# Changing a nanobody against a Mycena lectin domain

The target is a ricin B lectin domain-containing protein from Mycena.

Target sequence: MTAIPTDGTAYVMQDGRTTRCVTLGASPATNYAKIGMEVCVAGSTSQQWKAVSTNADGIHFAFASVAAPSTYLSYVSAEIPNSGGQASLYQQSMGHPEPLEFLLQPAPTANMSILYFSNGPGGVLTANTPDTAANPSQPSPLMMEIVTIDSFTFAYTEPSQFWGFTPVA

Starting nanobody binder, numbered sequentially along the chain: QVQLQESGGGLVQPGGSLRLSCAASGSISRFNFMGWYRQVPGKERELVATILHERYTYFADSARGRFTISRGNAKNTVYLQMNNLKPEDTAVYYCWSKNPSDPDDQTWGQGTQVTVSS

The two are predicted to dock like this:
Amino acid sequence: MTAIPTDGTAYVMQDGRTTRCVTLGASPATNYAKIGMEVCVAGSTSQQWKAVSTNADGIHFAFASVAAPSTYLSYVSAEIPNSGGQASLYQQSMGHPEPLEFLLQPAPTANMSILYFSNGPGGVLTANTPDTAANPSQPSPLMMEIVTIDSFTFAYTEPSQFWGFTPVA
Amino acid sequence: QVQLQESGGGLVQPGGSLRLSCAASGSISRFNFMGWYRQVPGKERELVATILHERYTYFADSARGRFTISRGNAKNTVYLQMNNLKPEDTAVYYCWSKNPSDPDDQTWGQGTQVTVSS
Repeated sequence: MTAIPTDGTAYVMQDGRTTRCVTLGASPATNYAKIGMEVCVAGSTSQQWKAVSTNADGIHFAFASVAAPSTYLSYVSAEIPNSGGQASLYQQSMGHPEPLEFLLQPAPTANMSILYFSNGPGGVLTANTPDTAANPSQPSPLMMEIVTIDSFTFAYTEPSQFWGFTPVA
Repeated sequence: QVQLQESGGGLVQPGGSLRLSCAASGSISRFNFMGWYRQVPGKERELVATILHERYTYFADSARGRFTISRGNAKNTVYLQMNNLKPEDTAVYYCWSKNPSDPDDQTWGQGTQVTVSS
């Protein structure tokens, strides 16, 4: 697990709270197909995301679906970015990774990052369901939410906003 | 080491205004908080205002509506505009910075005196 991916490498993406995997849902591939958090399944291409570097600085990335090439992790939007949108698949031609370019910032947890919406005022990738024994296999939303900051320590404190990248072998 | 240097303090009459400035001696990430605390002798330092990135601002109740905080283009400078000053605003004002990725990391300036008196 690493905090910063390498351009061109495919990864499983897991949050710090649920340890679930970012997953392309089973719906037919259209613009706006849902992306959520599901139990990790080894070898599942629906849980594999190719990191695409979008700037020479090494901390800006888009994430292309391995299962649906030429499509990217994005959000459903008739709203302003960073105002709380459900993550979705966005169909894009190769080489034009819009609208979700992420800027990676270190998380307090080792080998994890905060994924900021790079052209917005501060929305971050958020796994919006706690891991519970009652419904361990039920998919849960992946969201763009306002970053959580503790008002006493002024530190990042929400592990569902911390992300690690595990390379696909 | 990064050092924080305050300026703009002084004596002002009640109802007056002051603008405090804080400059960093080196590079500070745009993802660090920068802001202001103040301290009256015999009391603990209290938060006045802070800003993370250009969006996330926080103000103590005593400052809200009267003070504004902004950050310079290079993100190494923070400003506190204080309007409608009252005698209870008299304090030493400290510039402050914090990396939100490290809950124990803080940096303080040396302070600048603000005195509100007729």

Every structure and outcome here is a computed prediction, not a laboratory measurement.

## Threonine 50 to isoleucine

The binder's Thr50, in CDR2, rests against Phe154 in a target loop. Is the isoleucine mutant's predicted binding stronger or weaker?

Weaker, and it cannot be placed reliably on the target. Isoleucine is greasier but also larger, so space may be tight. The starting design remains the running best.

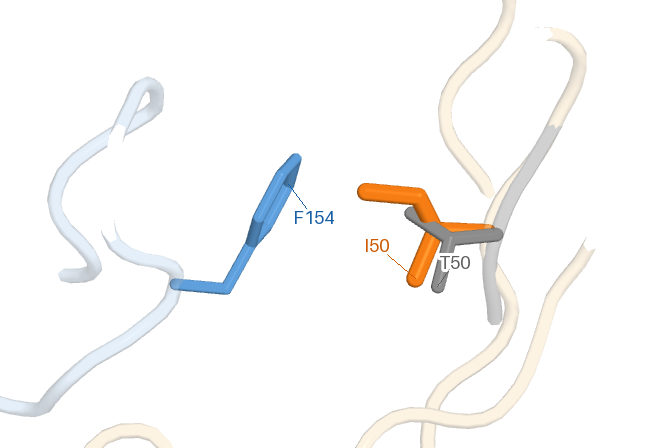
Threonine 50 to isoleucine near target Phe154, overlaid on the earlier pose, with the old side chain gray, the new one orange and the target blue. The close-ups each come from a single predicted structure, whose polar contacts are dashed; the text follows the consensus of the predictions, so the two can differ.

## Threonine 50 to leucine

Leucine branches farther from the backbone. Would putting it in place of Thr50, beside target Phe154, likely compromise the binder's hold?

Yes, it likely would, and the pose is again uncertain. Both replacements add bulk and remove a hydroxyl, and either effect could be responsible. Thr50 stays.

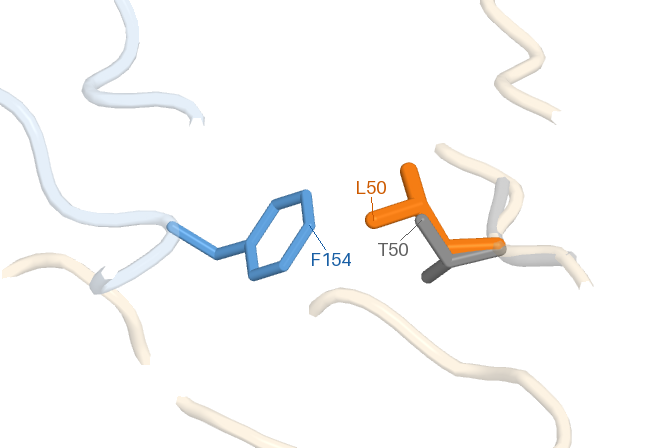
Threonine 50 to leucine near target Phe154, overlaid on the earlier pose.

## Phenylalanine 33 to tyrosine

The binder's Phe33, in CDR1, lies against target Ile149 and Phe154. Is tyrosine predicted to enhance affinity, reduce it or leave it alone?

To reduce it sharply, with no dependable pose. The added hydroxyl may lack room or a polar partner among these hydrophobic neighbors. Phe33 stays.

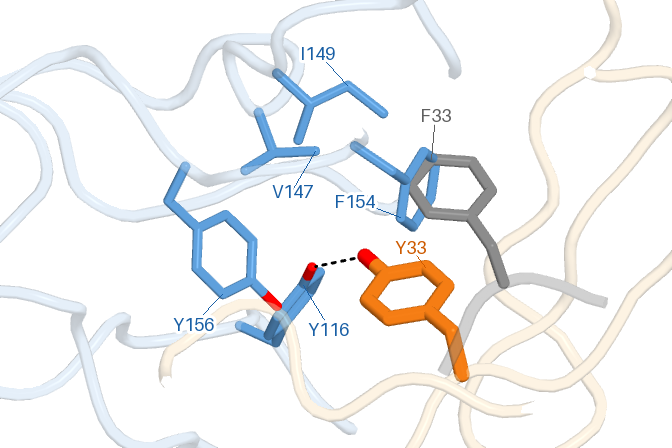
Phenylalanine 33 to tyrosine, with target Tyr116, Val147, Ile149, Phe154 and Tyr156.

## Proline 100 to threonine

In CDR3, the binder's Pro100 touches target Ala155 and Tyr156 and forms a backbone-to-backbone hydrogen bond with Tyr156. Should we expect stronger or weaker binding with threonine?

Weaker. The pose shifts, and Thr100 meets Phe154 and Tyr156 without that bond. Binder Arg30 gains contacts, but Phe33 loses target Ile149 and Ser101 loses its bond to target Pro106. Proline's rigidity probably holds CDR3 in register, and it is kept.

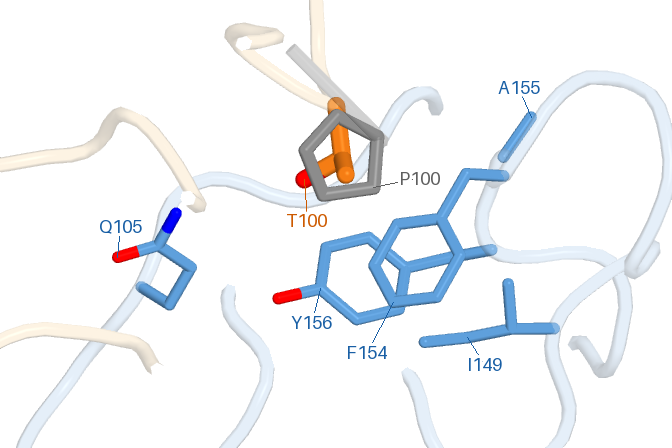
Proline 100 to threonine, with target Gln105, Ile149, Phe154, Ala155 and Tyr156.

## Arginine 30 to isoleucine

The binder's Arg30, in CDR1, only grazes target Leu103. Would isoleucine be likely to loosen the hold?

No, the hold would probably tighten. Ile30 merely brushes target Ile59, but binder Phe31 gains target Pro106, His53 gains Leu103, and Arg55 bonds to the Gly120 backbone. The benefit may be indirect, with neighbors settling once a long, charged side chain leaves this hydrophobic edge. This mutant becomes the running best.

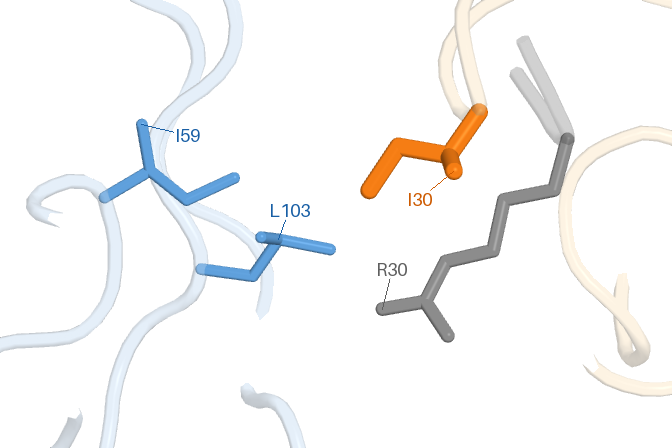
Arginine 30 to isoleucine, with target Ile59 and Leu103.

## Arginine 55 to aspartate and proline 100 to glycine

The binder's Arg55, in CDR2, lies along target Ser118 and Asn119 and hydrogen-bonds to the backbone of Phe117, Ser118 and Gly120. Pro100 touches and bonds to target Tyr156. Is this pair's predicted effect on affinity favorable, unfavorable or neutral?

Strongly unfavorable, with no trustworthy pose. Aspartate cannot donate hydrogen bonds as arginine does, and glycine may slacken CDR3. Their effects cannot be separated, and neither is kept.

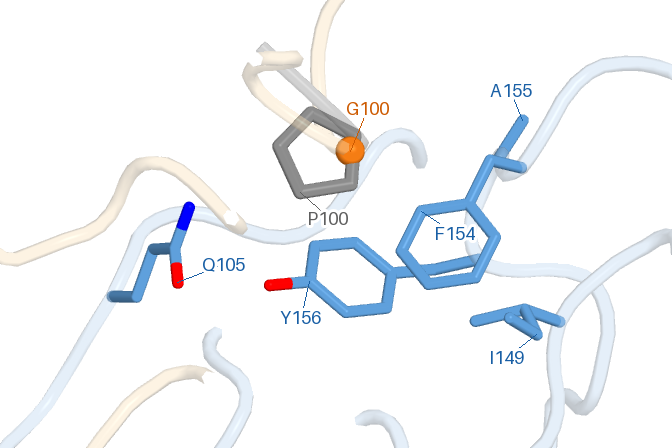
Proline 100 to glycine, with target Gln105, Ile149, Phe154, Ala155 and Tyr156.

## Phenylalanine 31 to leucine and lysine 98 to proline

The binder's Phe31, in CDR1, contacts target Ile59, Gln105 and Pro106, and its backbone bonds to Gln105. Lys98, in CDR3, leans on target Phe154. Does modelled binding come out stronger or weaker?

Weaker. Pro98 still meets Phe154, but Leu31 only skims Ile59 and Gln105, and binder Phe33 loses target Ile149. Leucine may cover too little surface, or proline may distort CDR3. The running best is unchanged.

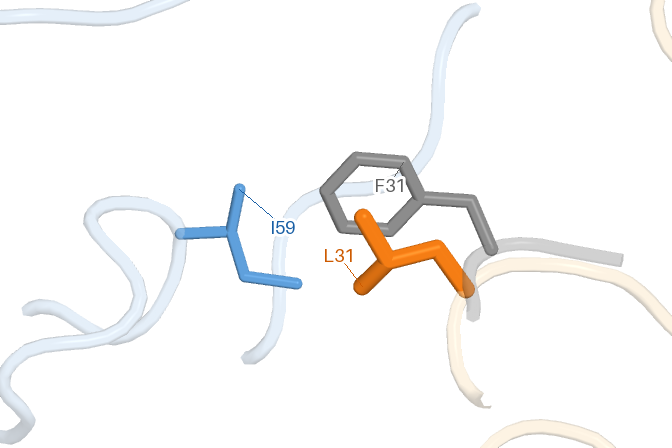
Phenylalanine 31 to leucine near target Ile59, with the old binder overlaid on the new pose.

## Tyrosine 56 to phenylalanine

The binder's Tyr56, in CDR2, sits against target Tyr116 and Gly122. Would removing its hydroxyl likely compromise the hold?

No, the predicted hold tightens. Phe56 contacts Leu103, Tyr116, Phe117 and Ser118, while binder Leu52 gains target Gln105 and Ser101 gains Pro108, although Phe31 loses its backbone bond. A nonpolar ring probably settles more easily onto this largely hydrophobic strand surface. This mutant is the new running best.

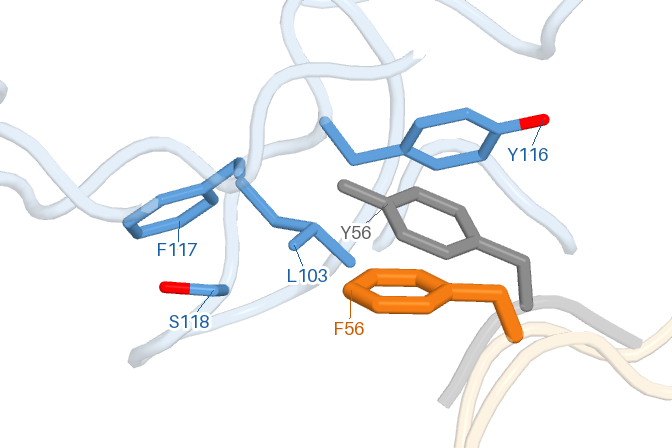
Tyrosine 56 to phenylalanine, with target Leu103, Tyr116, Phe117 and Ser118 and the old binder overlaid on the new pose.

## Tryptophan 96 to methionine and lysine 98 to phenylalanine

The binder's Trp96 and Lys98, both in CDR3, press on target Phe154. Would you class this pair as raising, lowering or preserving predicted affinity?

Lowering it. Both new residues touch Phe154, as binder Tyr37 and Gln106 now do, but Phe33 and Thr50 lose it. The rearranged pocket may fit that ring less well, though neither change can be singled out. Both are dropped.

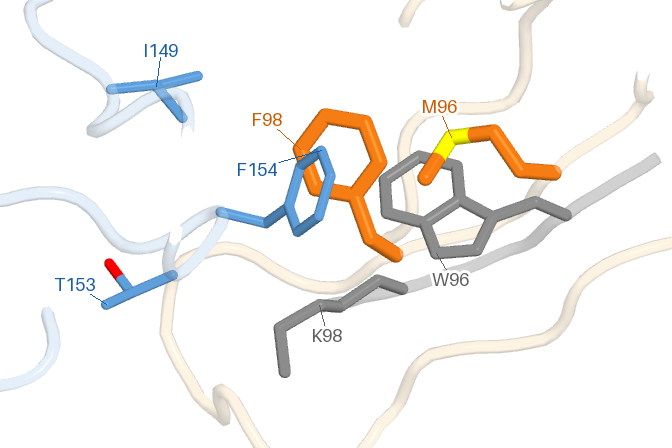
Lysine 98 to phenylalanine and tryptophan 96 to methionine, with target Ile149, Thr153 and Phe154.

## Phenylalanine 56 to tryptophan and serine 101 to histidine

The binder's Phe56 covers target Leu103, Tyr116, Phe117 and Ser118. Ser101, in CDR3, bonds to the target's Pro106 backbone and touches Ala107 and Pro108. Is stronger or weaker binding expected?

Much weaker, and no convincing pose emerges. Both changes enlarge residues already close to the target, so either could cause crowding. The running best stands.

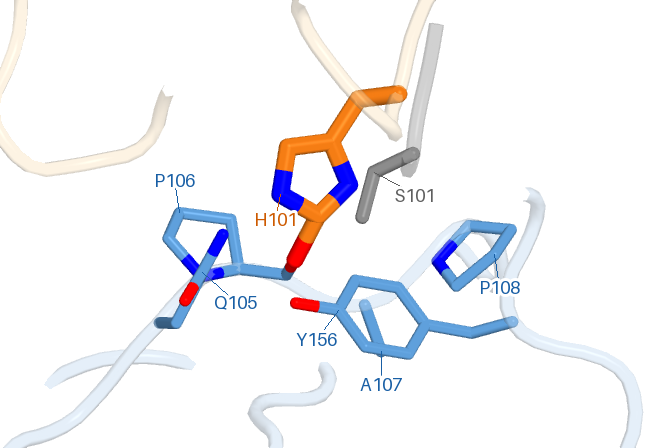
Serine 101 to histidine, with target Gln105, Pro106, Ala107, Pro108 and Tyr156.

## Tyrosine 58 to histidine and proline 100 to leucine

The binder's Tyr58, in CDR2, makes no lasting target contact. Pro100 lies along target Phe154, Ala155 and Tyr156, retaining its backbone bond. Would these changes likely weaken the hold?

Yes, probably severely, and the pose becomes unreliable. Losing proline is a plausible cause, given the threonine mutant, but His58 may contribute. Neither is carried forward.

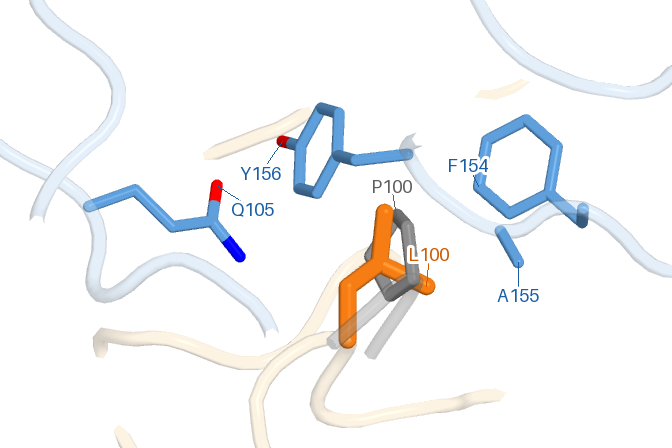
Proline 100 to leucine, with target Gln105, Phe154, Ala155 and Tyr156.

## Histidine 53 to leucine

The binder's His53, in CDR2, touches target Leu103. Is leucine predicted to be affinity-enhancing, affinity-reducing or neutral?

Affinity-reducing. Leu53 meets Tyr116 instead. Despite gains elsewhere, binder Leu52 loses target Gln105 and Tyr116, and Phe31 loses Pro106. The greasier side chain seems to displace its neighbor, so His53 stays.

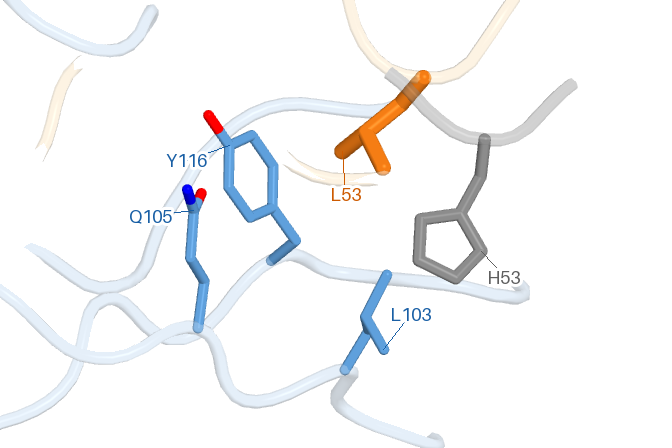
Histidine 53 to leucine, with target Leu103, Gln105 and Tyr116.

## Tyrosine 58 to leucine and tryptophan 96 to phenylalanine

The binder's Tyr58 has no consistent target partner, while Trp96 contacts target Phe154. Which word fits this mutant's predicted binding, stronger or weaker?

Stronger. Leu58 reaches target Val147 and Ile149, and Phe96 keeps Phe154. In the binder's framework, Tyr37 bonds to the target's Ser151 backbone, and Leu47 meets Ser151 and Phe154. Smaller hydrophobic side chains may let this loop nestle closer, but the credit belongs to the pair. Both enter the running best.

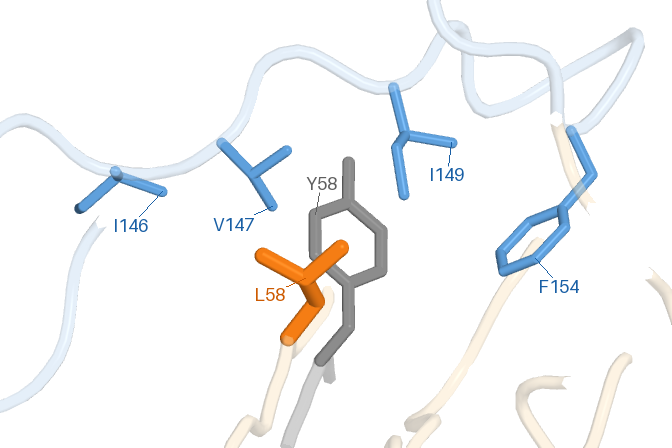
Tyrosine 58 to leucine, with target Ile146, Val147, Ile149 and Phe154.

## Lysine 98 to arginine

The binder's Lys98 still leans on target Phe154. Would arginine likely compromise the hold?

No, the hold probably stays about the same. Arg98 keeps Phe154 and adds a hydrogen bond to the Thr153 backbone, which may be worth little more than the bonds to water it replaces. Lys98 is retained.

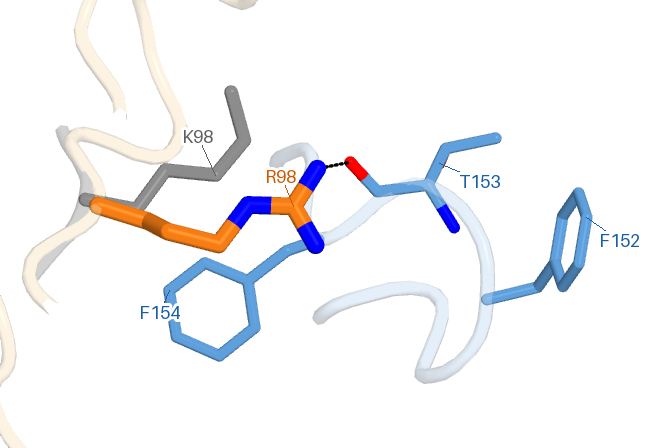
Lysine 98 to arginine, with target Phe152, Thr153 and Phe154.

## Phenylalanine 33 to valine

The binder's Phe33 spans target Ile149 and Phe154. Does valine raise, lower or preserve computed affinity?

It lowers it greatly. Val33 touches only Phe154, and binder Leu58 loses target Val147. Together with the tyrosine mutant, this suggests a snug site that needs a full-sized, nonpolar ring. Phe33 stays.

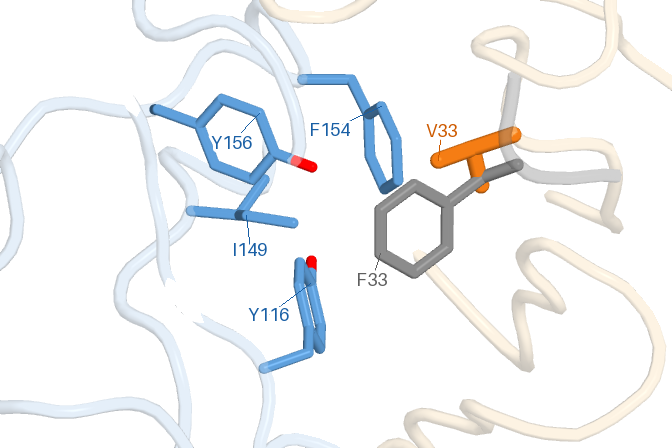
Phenylalanine 33 to valine, with target Tyr116, Ile149, Phe154 and Tyr156.

## Arginine 55 to glutamine

The binder's Arg55 now rests on target Ser118 and bonds to its backbone. Is predicted binding stronger or weaker with glutamine?

Neither; it is about equal. Gln55 keeps the hydrogen bond, suggesting that a donor matters more here than a positive charge. The running best keeps Arg55.

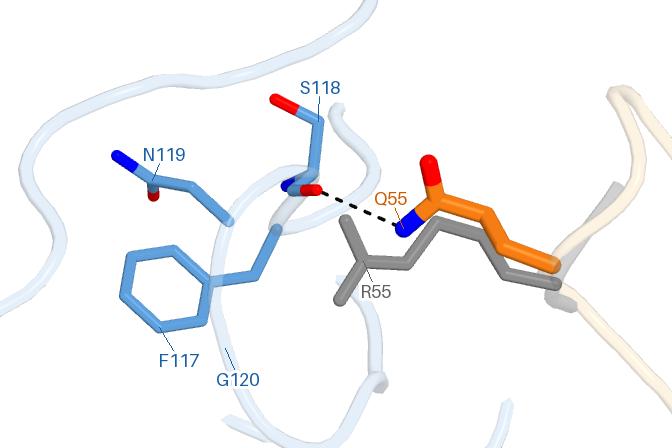
Arginine 55 to glutamine, with target Phe117, Ser118, Asn119 and Gly120.

## The overall best design

The best design carries arginine 30 to isoleucine, tyrosine 56 to phenylalanine, tyrosine 58 to leucine and tryptophan 96 to phenylalanine. Its interface is confidently modelled, and its predicted binding is far better than the starting design's.

Final sequence: QVQLQESGGGLVQPGGSLRLSCAASGSISIFNFMGWYRQVPGKERELVATILHERFTLFADSARGRFTISRGNAKNTVYLQMNNLKPEDTAVYYCFSKNPSDPDDQTWGQGTQVTVSS

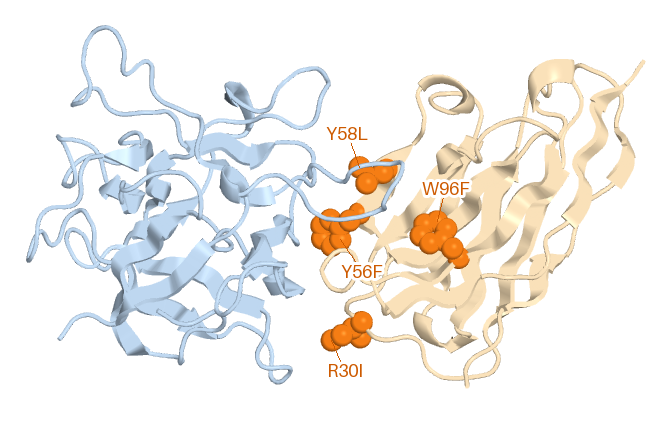
The whole final complex, with the target pale blue, the binder pale orange and the changed side chains as orange spheres.

## What this target wants from a binder

The predictions favor a close-fitting pocket around target Phe154, formed by binder Phe33, Tyr37, Leu47, Thr50, Phe96, Lys98 and Pro100. They prefer phenylalanine at 33 and small threonine at 50, and accept lysine or arginine at 98. Leu58, which arrived together with Phe96, extends hydrophobic contact to target Val147 and Ile149.

On the target's strands, they favor a nonpolar ring at binder position 56 against Leu103, Tyr116 and Phe117, supported by Leu52, His53 and Phe31, with isoleucine rather than arginine at 30. Polar contacts go to the target's backbone: binder Pro100 to Tyr156, Ser101 to Pro106, Tyr37 to Ser151, and arginine or glutamine at 55 to Ser118.

The predictions discourage larger aliphatic residues at binder position 50, tyrosine or valine at 33, leucine at 53 and replacing Pro100. Enlarging 56 and 101 together also fares poorly. Extra hydrophobicity appears useful only where its shape fits.